Scientist: The site on this target, a PA2169 family four-helix-bundle protein, sets exposed hydrophobic side chains among charged and polar ones. How does a 64-residue minibinder cover the first while satisfying the second?

The target: MKNKEVISDVNHLLEVCNERIKGYQNAAKNVKDVELKSVFEKYAQQTKKFEEELLPFSDYSSAEEAGTRVIGDTWRVWMDMKAALTDGSRDSMVNACISGEKNAISNYEDTLEDDLPSDLRSILERQLSEIKSAYNHIKTFES

The starting binder: SEEAEKEFLRREAEEIKELAKKKGFDEVVELAEELLKAIDGDEDEMFKKLGRLYYALQKLKRKQ

Predicted structure:
């Protein structure tokens, strides 16, 4: 039987992953730059693979069951608001993704402070490293 | 990470405020400031402030 605290941690990270996927997909829709669109889609796909790795540690049959966070915590809501002020500019989308990545990193780091099964901890440490790499990559597009 | 989520909200609301200042959208600046004051308070009130900000910006987008 899985530990309730571990299940809760994984369920939370699945929500974070759902938000990351939707954020990158929305960013890809809003930019005209072909290279950036491709980069954003890559990181949406990366996150789908993260969800596949996390699902066995959850109570869910699919990642979609985790849903997304409340409106105030979603990348999409903040991207939409920034788009209104910047006409969905390239810089606006890059900055929104940078901010979203900081949030994802913080949530992974917070989860890694808990007692976790060693196999789950190893998965999260690798996913966090990949998110940090994505963050650094996205920052190279910052004006 | 309640603290991480609040920091995210502060960072995003501050950015909205700064962008609105550059555009001269005083109503949006005021709404962003109200949201910033609400982040550490009642969650329902915080969401009401966020909703008002979101609505104002969607209305502004429609006019553009």
């Amino acid at each position: 039987m899985k530990n309730k605290e571990v299940i809760s941690d994984v369920n939370h990270l699945l929500e974070v992953c759902n938000e990351r996927i939707k954020g990158y997909q929305n960013a890809a829709k809003n930019v005209k730059d072909v290279e950036l669109k491709s980069v954003f889609e890559k990181y949406a796909q990366q996150t789908k693979k993260f969800e596949e790795e996390l699902l066995p540690f959850s109570d869910y049959s699919s990642a979609e069951e985790a849903g997304t966070r409340v409106i105030g915590d979603t990348w999409r809501v903040w991207m939409d608001m920034k788009a209104a002020l910047t006409d969905g500019s390239r810089d606006s989308m890059v900055n929104a993704c940078i901010s979203g990545e900081k949030n994802a990193i913080s949530n992974y780091e917070d989860t890694l402070e808990d007692d976790l099964p060693s196999d789950l901890r190893s998965i999260l440490e690798r996913q966090l490293s990949e998110i940090k790499s994505a963050y650094n990559h996205i920052k190279t597009f910052e004006s | 990470s309640e603290e991480a989520e609040k920091e995210f909200l502060r960072r995003e609301a501050e950015e909205i405020k700064e962008l609105a200042k550059k555009k001269g959208f005083d109503e949006v600046v005021e709404l962003a400031e109200e949201l910033l004051k609400a982040i550490d308070g009642d969650e329902d009130e915080m969401f009401k402030k966020l909703g008002r900000l979101y609505y104002a910006l969607q209305k502004l987008k429609r006019k553009q």

Colleague: The structures and binding effects here are all computed, not measured. The binder's first and third helices surround target W78, M81 and L85, while its E5 and E12 pair with target R69 and K82. This design is the reference until a mutant improves on it.

Scientist: What do E12H and Q58Y together do to affinity?

Colleague: They lower it, by prediction. Binder E12 packs on target W78, forms that salt bridge with K82 and hydrogen-bonds to S99, while Q58 only grazes target D80 and M81. The mutant has no reliable pose, so the lost charge is just a suspect.

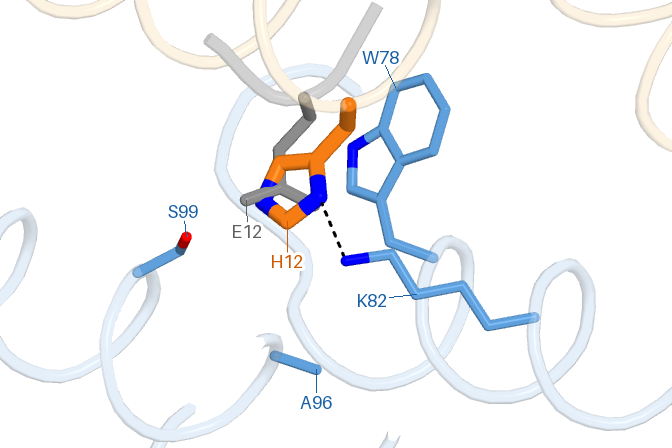
E12H near target W78, K82 and S99, with the old side chain gray, the new orange and target residues blue. Here and below, any dashes link polar atoms that lie close in one sampled model; the description keeps to bonds found in a majority of the models.

Scientist: How does E5Q with E12N compare with the reference?

Colleague: It is predicted to bind more weakly. Amides replace the acids that pair with target R69 and K82, so neither salt bridge is possible, and again the placement is uncertain.

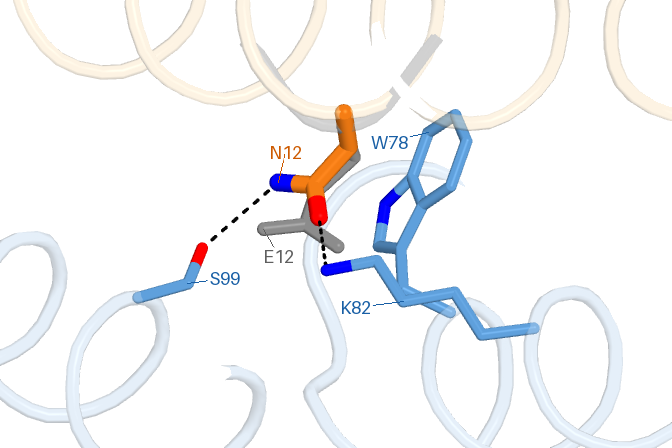
E12N near target W78, K82 and S99.

Scientist: Would skipping F8Y mean missing a better binder?

Colleague: Yes, predicted binding is far better, and this becomes the reference. Tyrosine keeps phenylalanine's packing on target D73, W78 and N103 and adds S99, so a hydroxyl-bearing ring may suit this partly polar patch. The backbone of binder S1 gains a hydrogen bond to target N107, though binder E15 loses its salt bridge to K82.

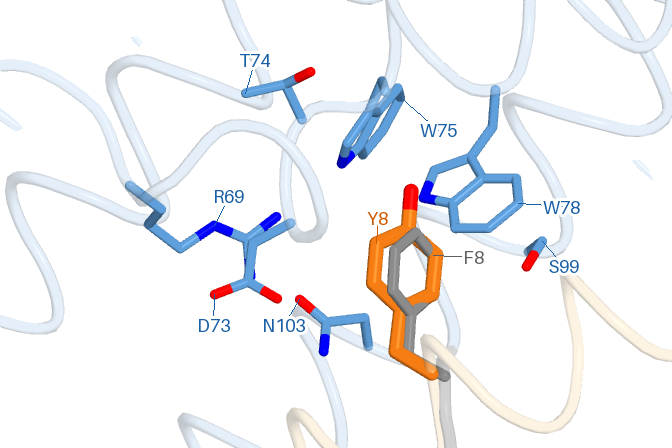
F8Y among target D73, W78, S99 and N103.

Scientist: Would E12N alone strengthen the grip?

Colleague: No, the modelled grip weakens. Asparagine still meets target W78 and S99, but its link to K82 is only a hydrogen bond. Binder E15 regains its salt bridge to that lysine, which apparently cannot make up for losing the charge at 12.

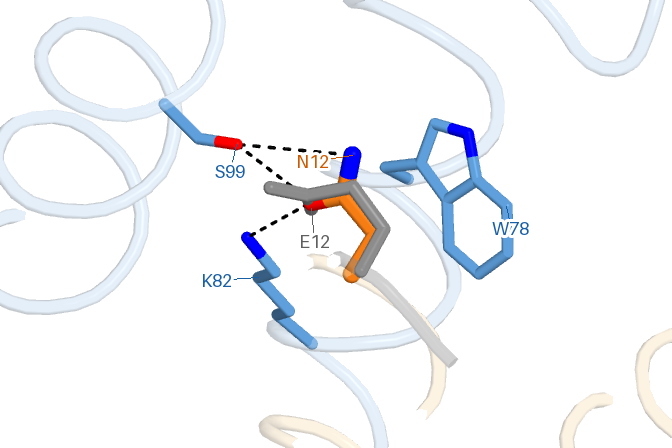
E12N beside target W78, K82 and S99.

Scientist: Does L9H push affinity up or down?

Colleague: Down, as computed. Leucine packs on target G72 and W78, whereas histidine keeps only W78, and binder Y8 trades target D73 for G100. A polar ring probably covers this spot less well.

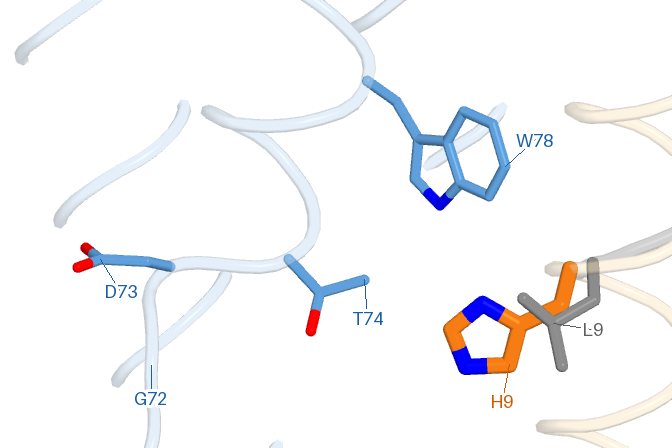
L9H near target G72 and W78.

Scientist: What does L57F do to affinity?

Colleague: It lowers the predicted affinity. Both side chains pack on target M81, A84 and L85, so the contacts don't explain it. The rigid ring may simply fit less well.

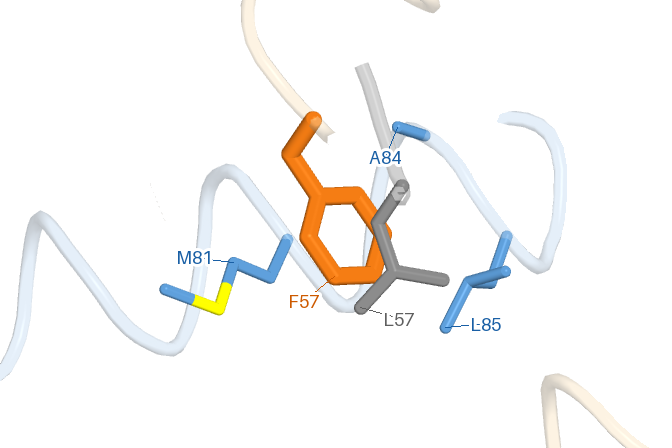
L57F against target M81, A84 and L85.

Scientist: Describe how E15W with F25Y binds relative to the reference.

Colleague: More tightly, by prediction, so both mutations carry forward. Tryptophan keeps glutamate's packing on target K82 and reaches N95, where it packs and hydrogen-bonds. Position 25, in a binder loop, stays on target L85. Binder I16 and L19 each lose a contact, and Y8 and Y54 each gain one. The indole's extra reach is a plausible cause, but neither mutation is seen alone.

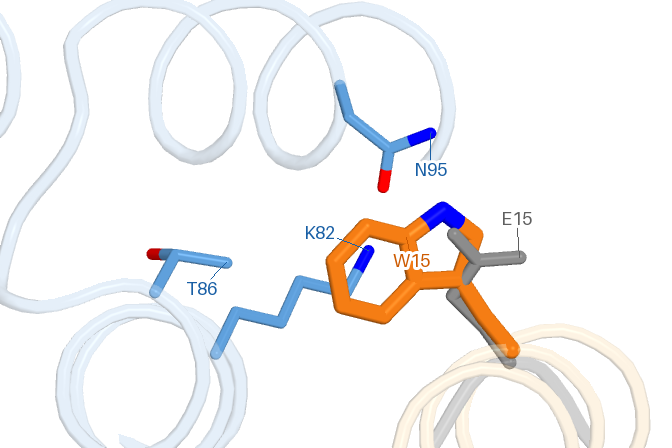
E15W near target K82, T86 and N95.

Scientist: I'm tempted to pass over A4K with L57V. Would I miss an improvement?

Colleague: No, predicted binding falls sharply. Binder A4 hardly reaches the target, and lysine adds a salt bridge to target D110. But binder S1 loses hydrogen bonds to N107 and D110, and binder E5 loses one to N103. Valine keeps leucine's partners, target M81 and L85, perhaps with a looser fit.

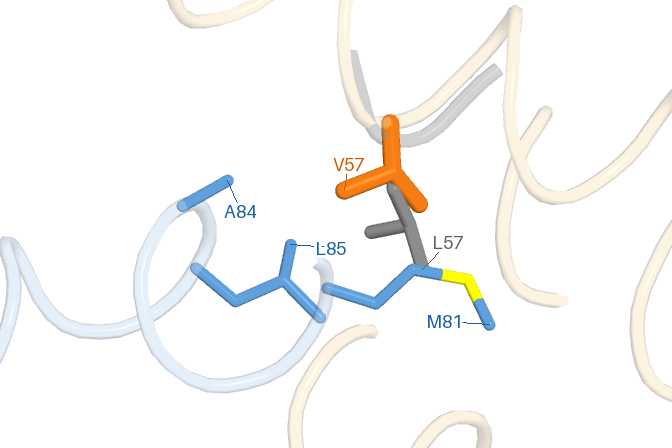
L57V against target M81, A84 and L85.

Scientist: Would E5Q with W15D tighten the grip?

Colleague: No, it is expected to weaken greatly. Glutamine gives up the salt bridge to target R69 and hydrogen bonds to N103 and N107. Aspartate pairs with target K82 but loses tryptophan's packing and its bond to N95. Either loss could be responsible.

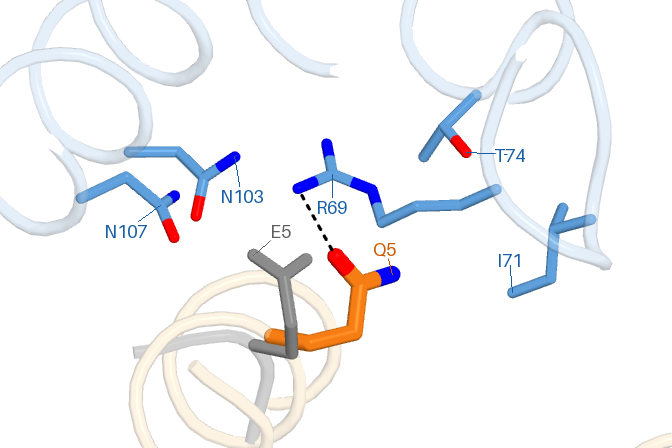
E5Q near target R69, N103 and N107.

Scientist: Which way does A4K with E12N move affinity?

Colleague: Down, in the prediction. K4 packs on target S106 and pairs with D110, while N12 again reduces the K82 salt bridge to a hydrogen bond. Binder S1 and W15 also lose their bonds to target N107 and N95.

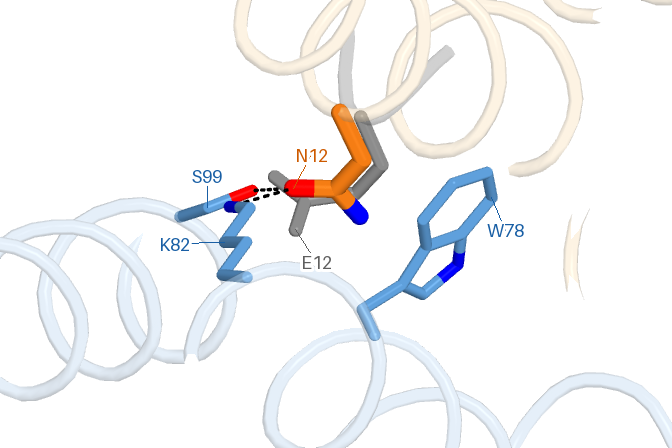
E12N with target W78, K82 and S99.

Scientist: What is the effect of E12N with L35A?

Colleague: A large drop in predicted affinity. N12 forfeits the salt bridge, and alanine removes L35's faint contact with target W78. E12N alone costs less, though on an earlier reference, so L35, in the second helix, may support the binder's own fold.

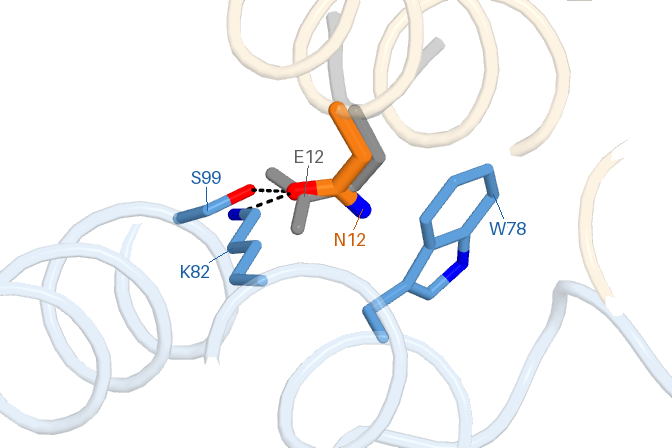
E12N facing target W78, K82 and S99.

Scientist: How does A4K with M46F compare?

Colleague: It binds far more weakly in the model. K4 again pairs with target D110, while binder S1 loses its bonds to N107 and D110, and E5 its bond to N103. Neither residue at 46 steadily touches the target, so any effect there is probably indirect.

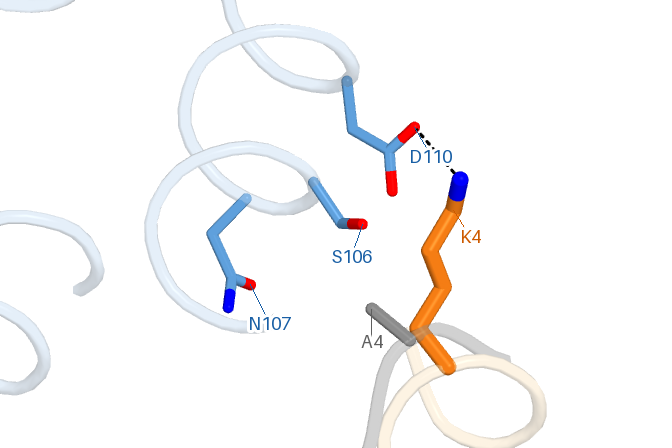
A4K near target S106, N107 and D110.

Scientist: If I leave out K23A, do I lose a better binder?

Colleague: No, computed binding declines steeply. Binder K23 packs on target L85, presumably through its hydrocarbon stem, and alanine is much shorter. The mutant cannot be placed with confidence, and that contact alone hardly explains so large an effect.

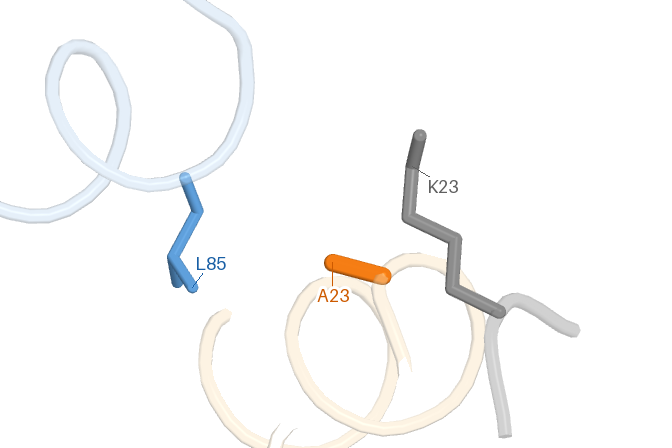
K23A beside target L85.

Scientist: Would A4K with E5Q strengthen the hold?

Colleague: No, the predicted hold is much weaker. K4 pairs with target D110, but Q5 leaves R69, N103 and N107 to hydrogen-bond with D73. Binder F47 also slips off target V70. The new contacts seem a poor exchange.

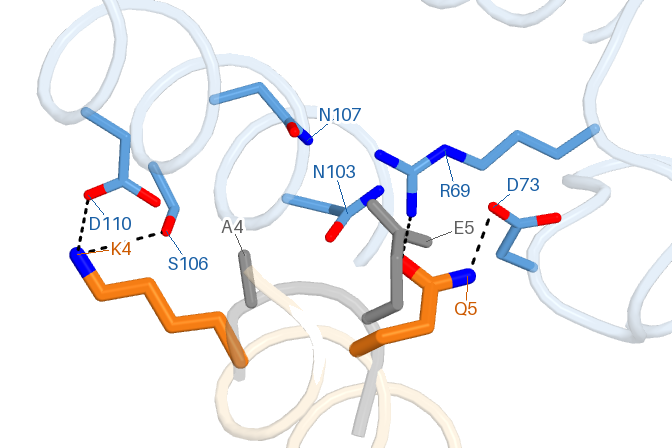
E5Q and A4K near target R69, D73, N103, N107 and D110.

Scientist: Your opinion on E5Q with R11N: up or down?

Colleague: Far down, as modelled. Q5 hydrogen-bonds to target R69 and N103 but lacks the salt bridge. Binder R11 packs on target S99 and K102 and hydrogen-bonds to S99, while the shorter asparagine makes no lasting contact. Removing a positive charge near K102 evidently doesn't offset these losses.

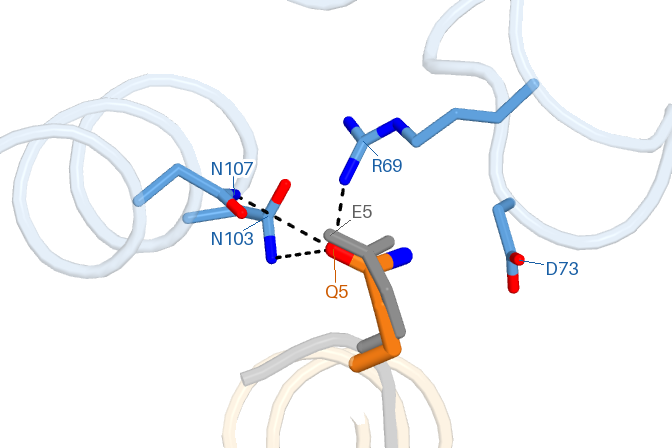
E5Q near target R69, D73, N103 and N107.

Scientist: What does A4K do by itself?

Colleague: It lowers predicted affinity. Lysine gains the salt bridge to target D110, yet binder S1 loses its bonds to N107 and D110, and Y8 leaves target G100. The long side chain may displace the binder's N-terminus, costing more than the charge pair earns.

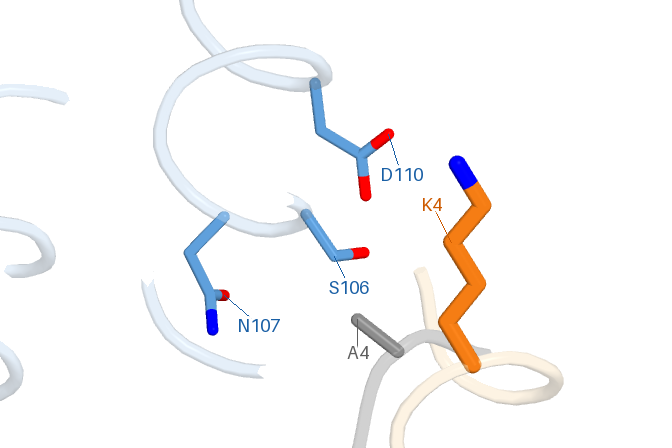
A4K beside target S106, N107 and D110.

Scientist: How does E12A with A13T bind against the reference?

Colleague: Far more weakly, by prediction, with no dependable pose. Alanine cannot reproduce E12's bonds to target K82 and S99, and threonine adds a branched side chain where A13 skims target W78. Their effects can't be separated.

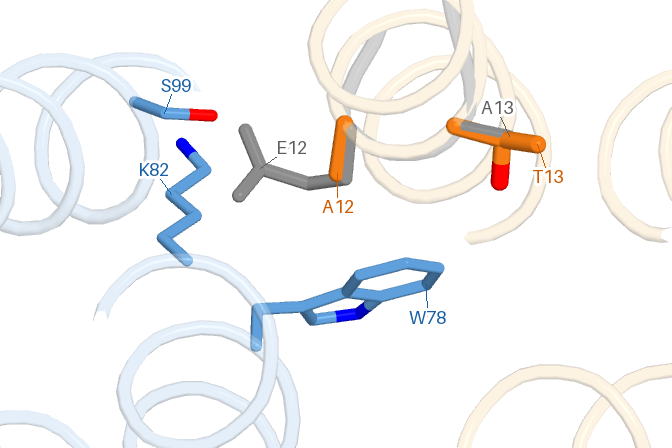
E12A and A13T near target W78, K82 and S99, laid onto the earlier design's pose.

Scientist: Would dropping E12L with K61L cost me a better binder?

Colleague: No, predicted binding is much poorer. Leucine at 12 might cover target W78 but cannot bond to K82 or S99. The other leucine replaces a lysine that packs on target A84. With the pose uncertain, neither can be singled out.

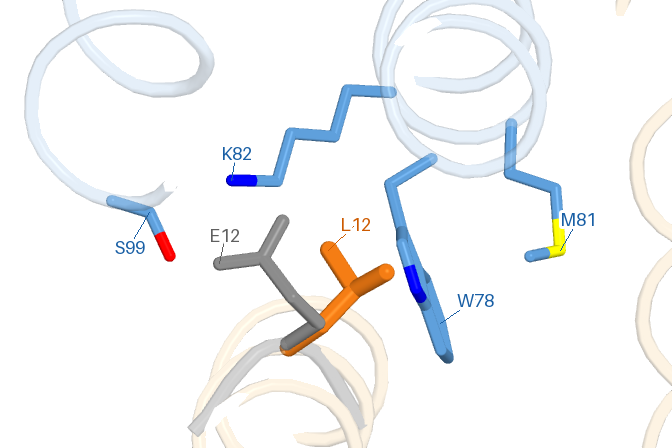
E12L near target W78, K82 and S99, laid onto the earlier design's pose.

Scientist: Which design comes out best overall?

Colleague: The one carrying F8Y, E15W and F25Y, which is predicted to bind far better than the start, with a confidently modelled interface.

Its sequence: SEEAEKEYLRREAEWIKELAKKKGYDEVVELAEELLKAIDGDEDEMFKKLGRLYYALQKLKRKQ

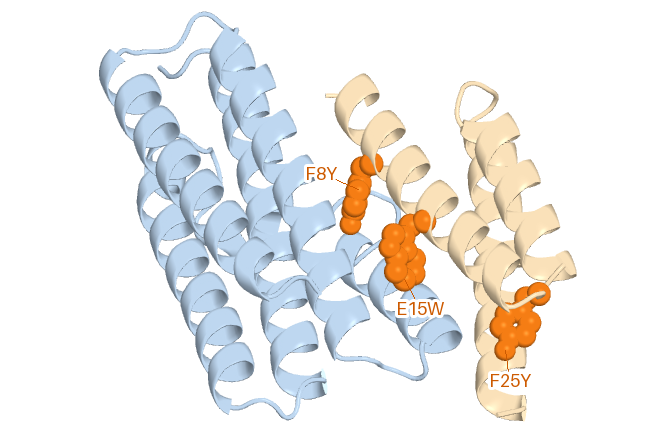
The final complex, with the target pale blue, the binder pale orange and side chains that differ from the start as orange spheres.

Scientist: So what does this target want from a binder?

Colleague: The predictions favor hydrophobic cover for target W78, M81 and L85, from binder L9, I16, L19, L50, L53 and L57, with F47 on target V70 and I71 and Y54 on V77 and D80. Of these, only 9 and 57 are varied, and leucine does best at both. Where the surface turns polar, the predictions favor aromatics with a polar group: tyrosine at 8 most clearly, and tryptophan at 15 together with tyrosine at 25.

They also favor glutamate at 12 for target K82 and S99, and a long side chain such as lysine at 23 for target L85. E5 and R11 look worth keeping too, though they are only changed in pairs. Avoid neutralizing those glutamates, putting histidine at 9 or phenylalanine at 57, or adding lysine at 4, whose new salt bridge comes at the expense of existing hydrogen bonds.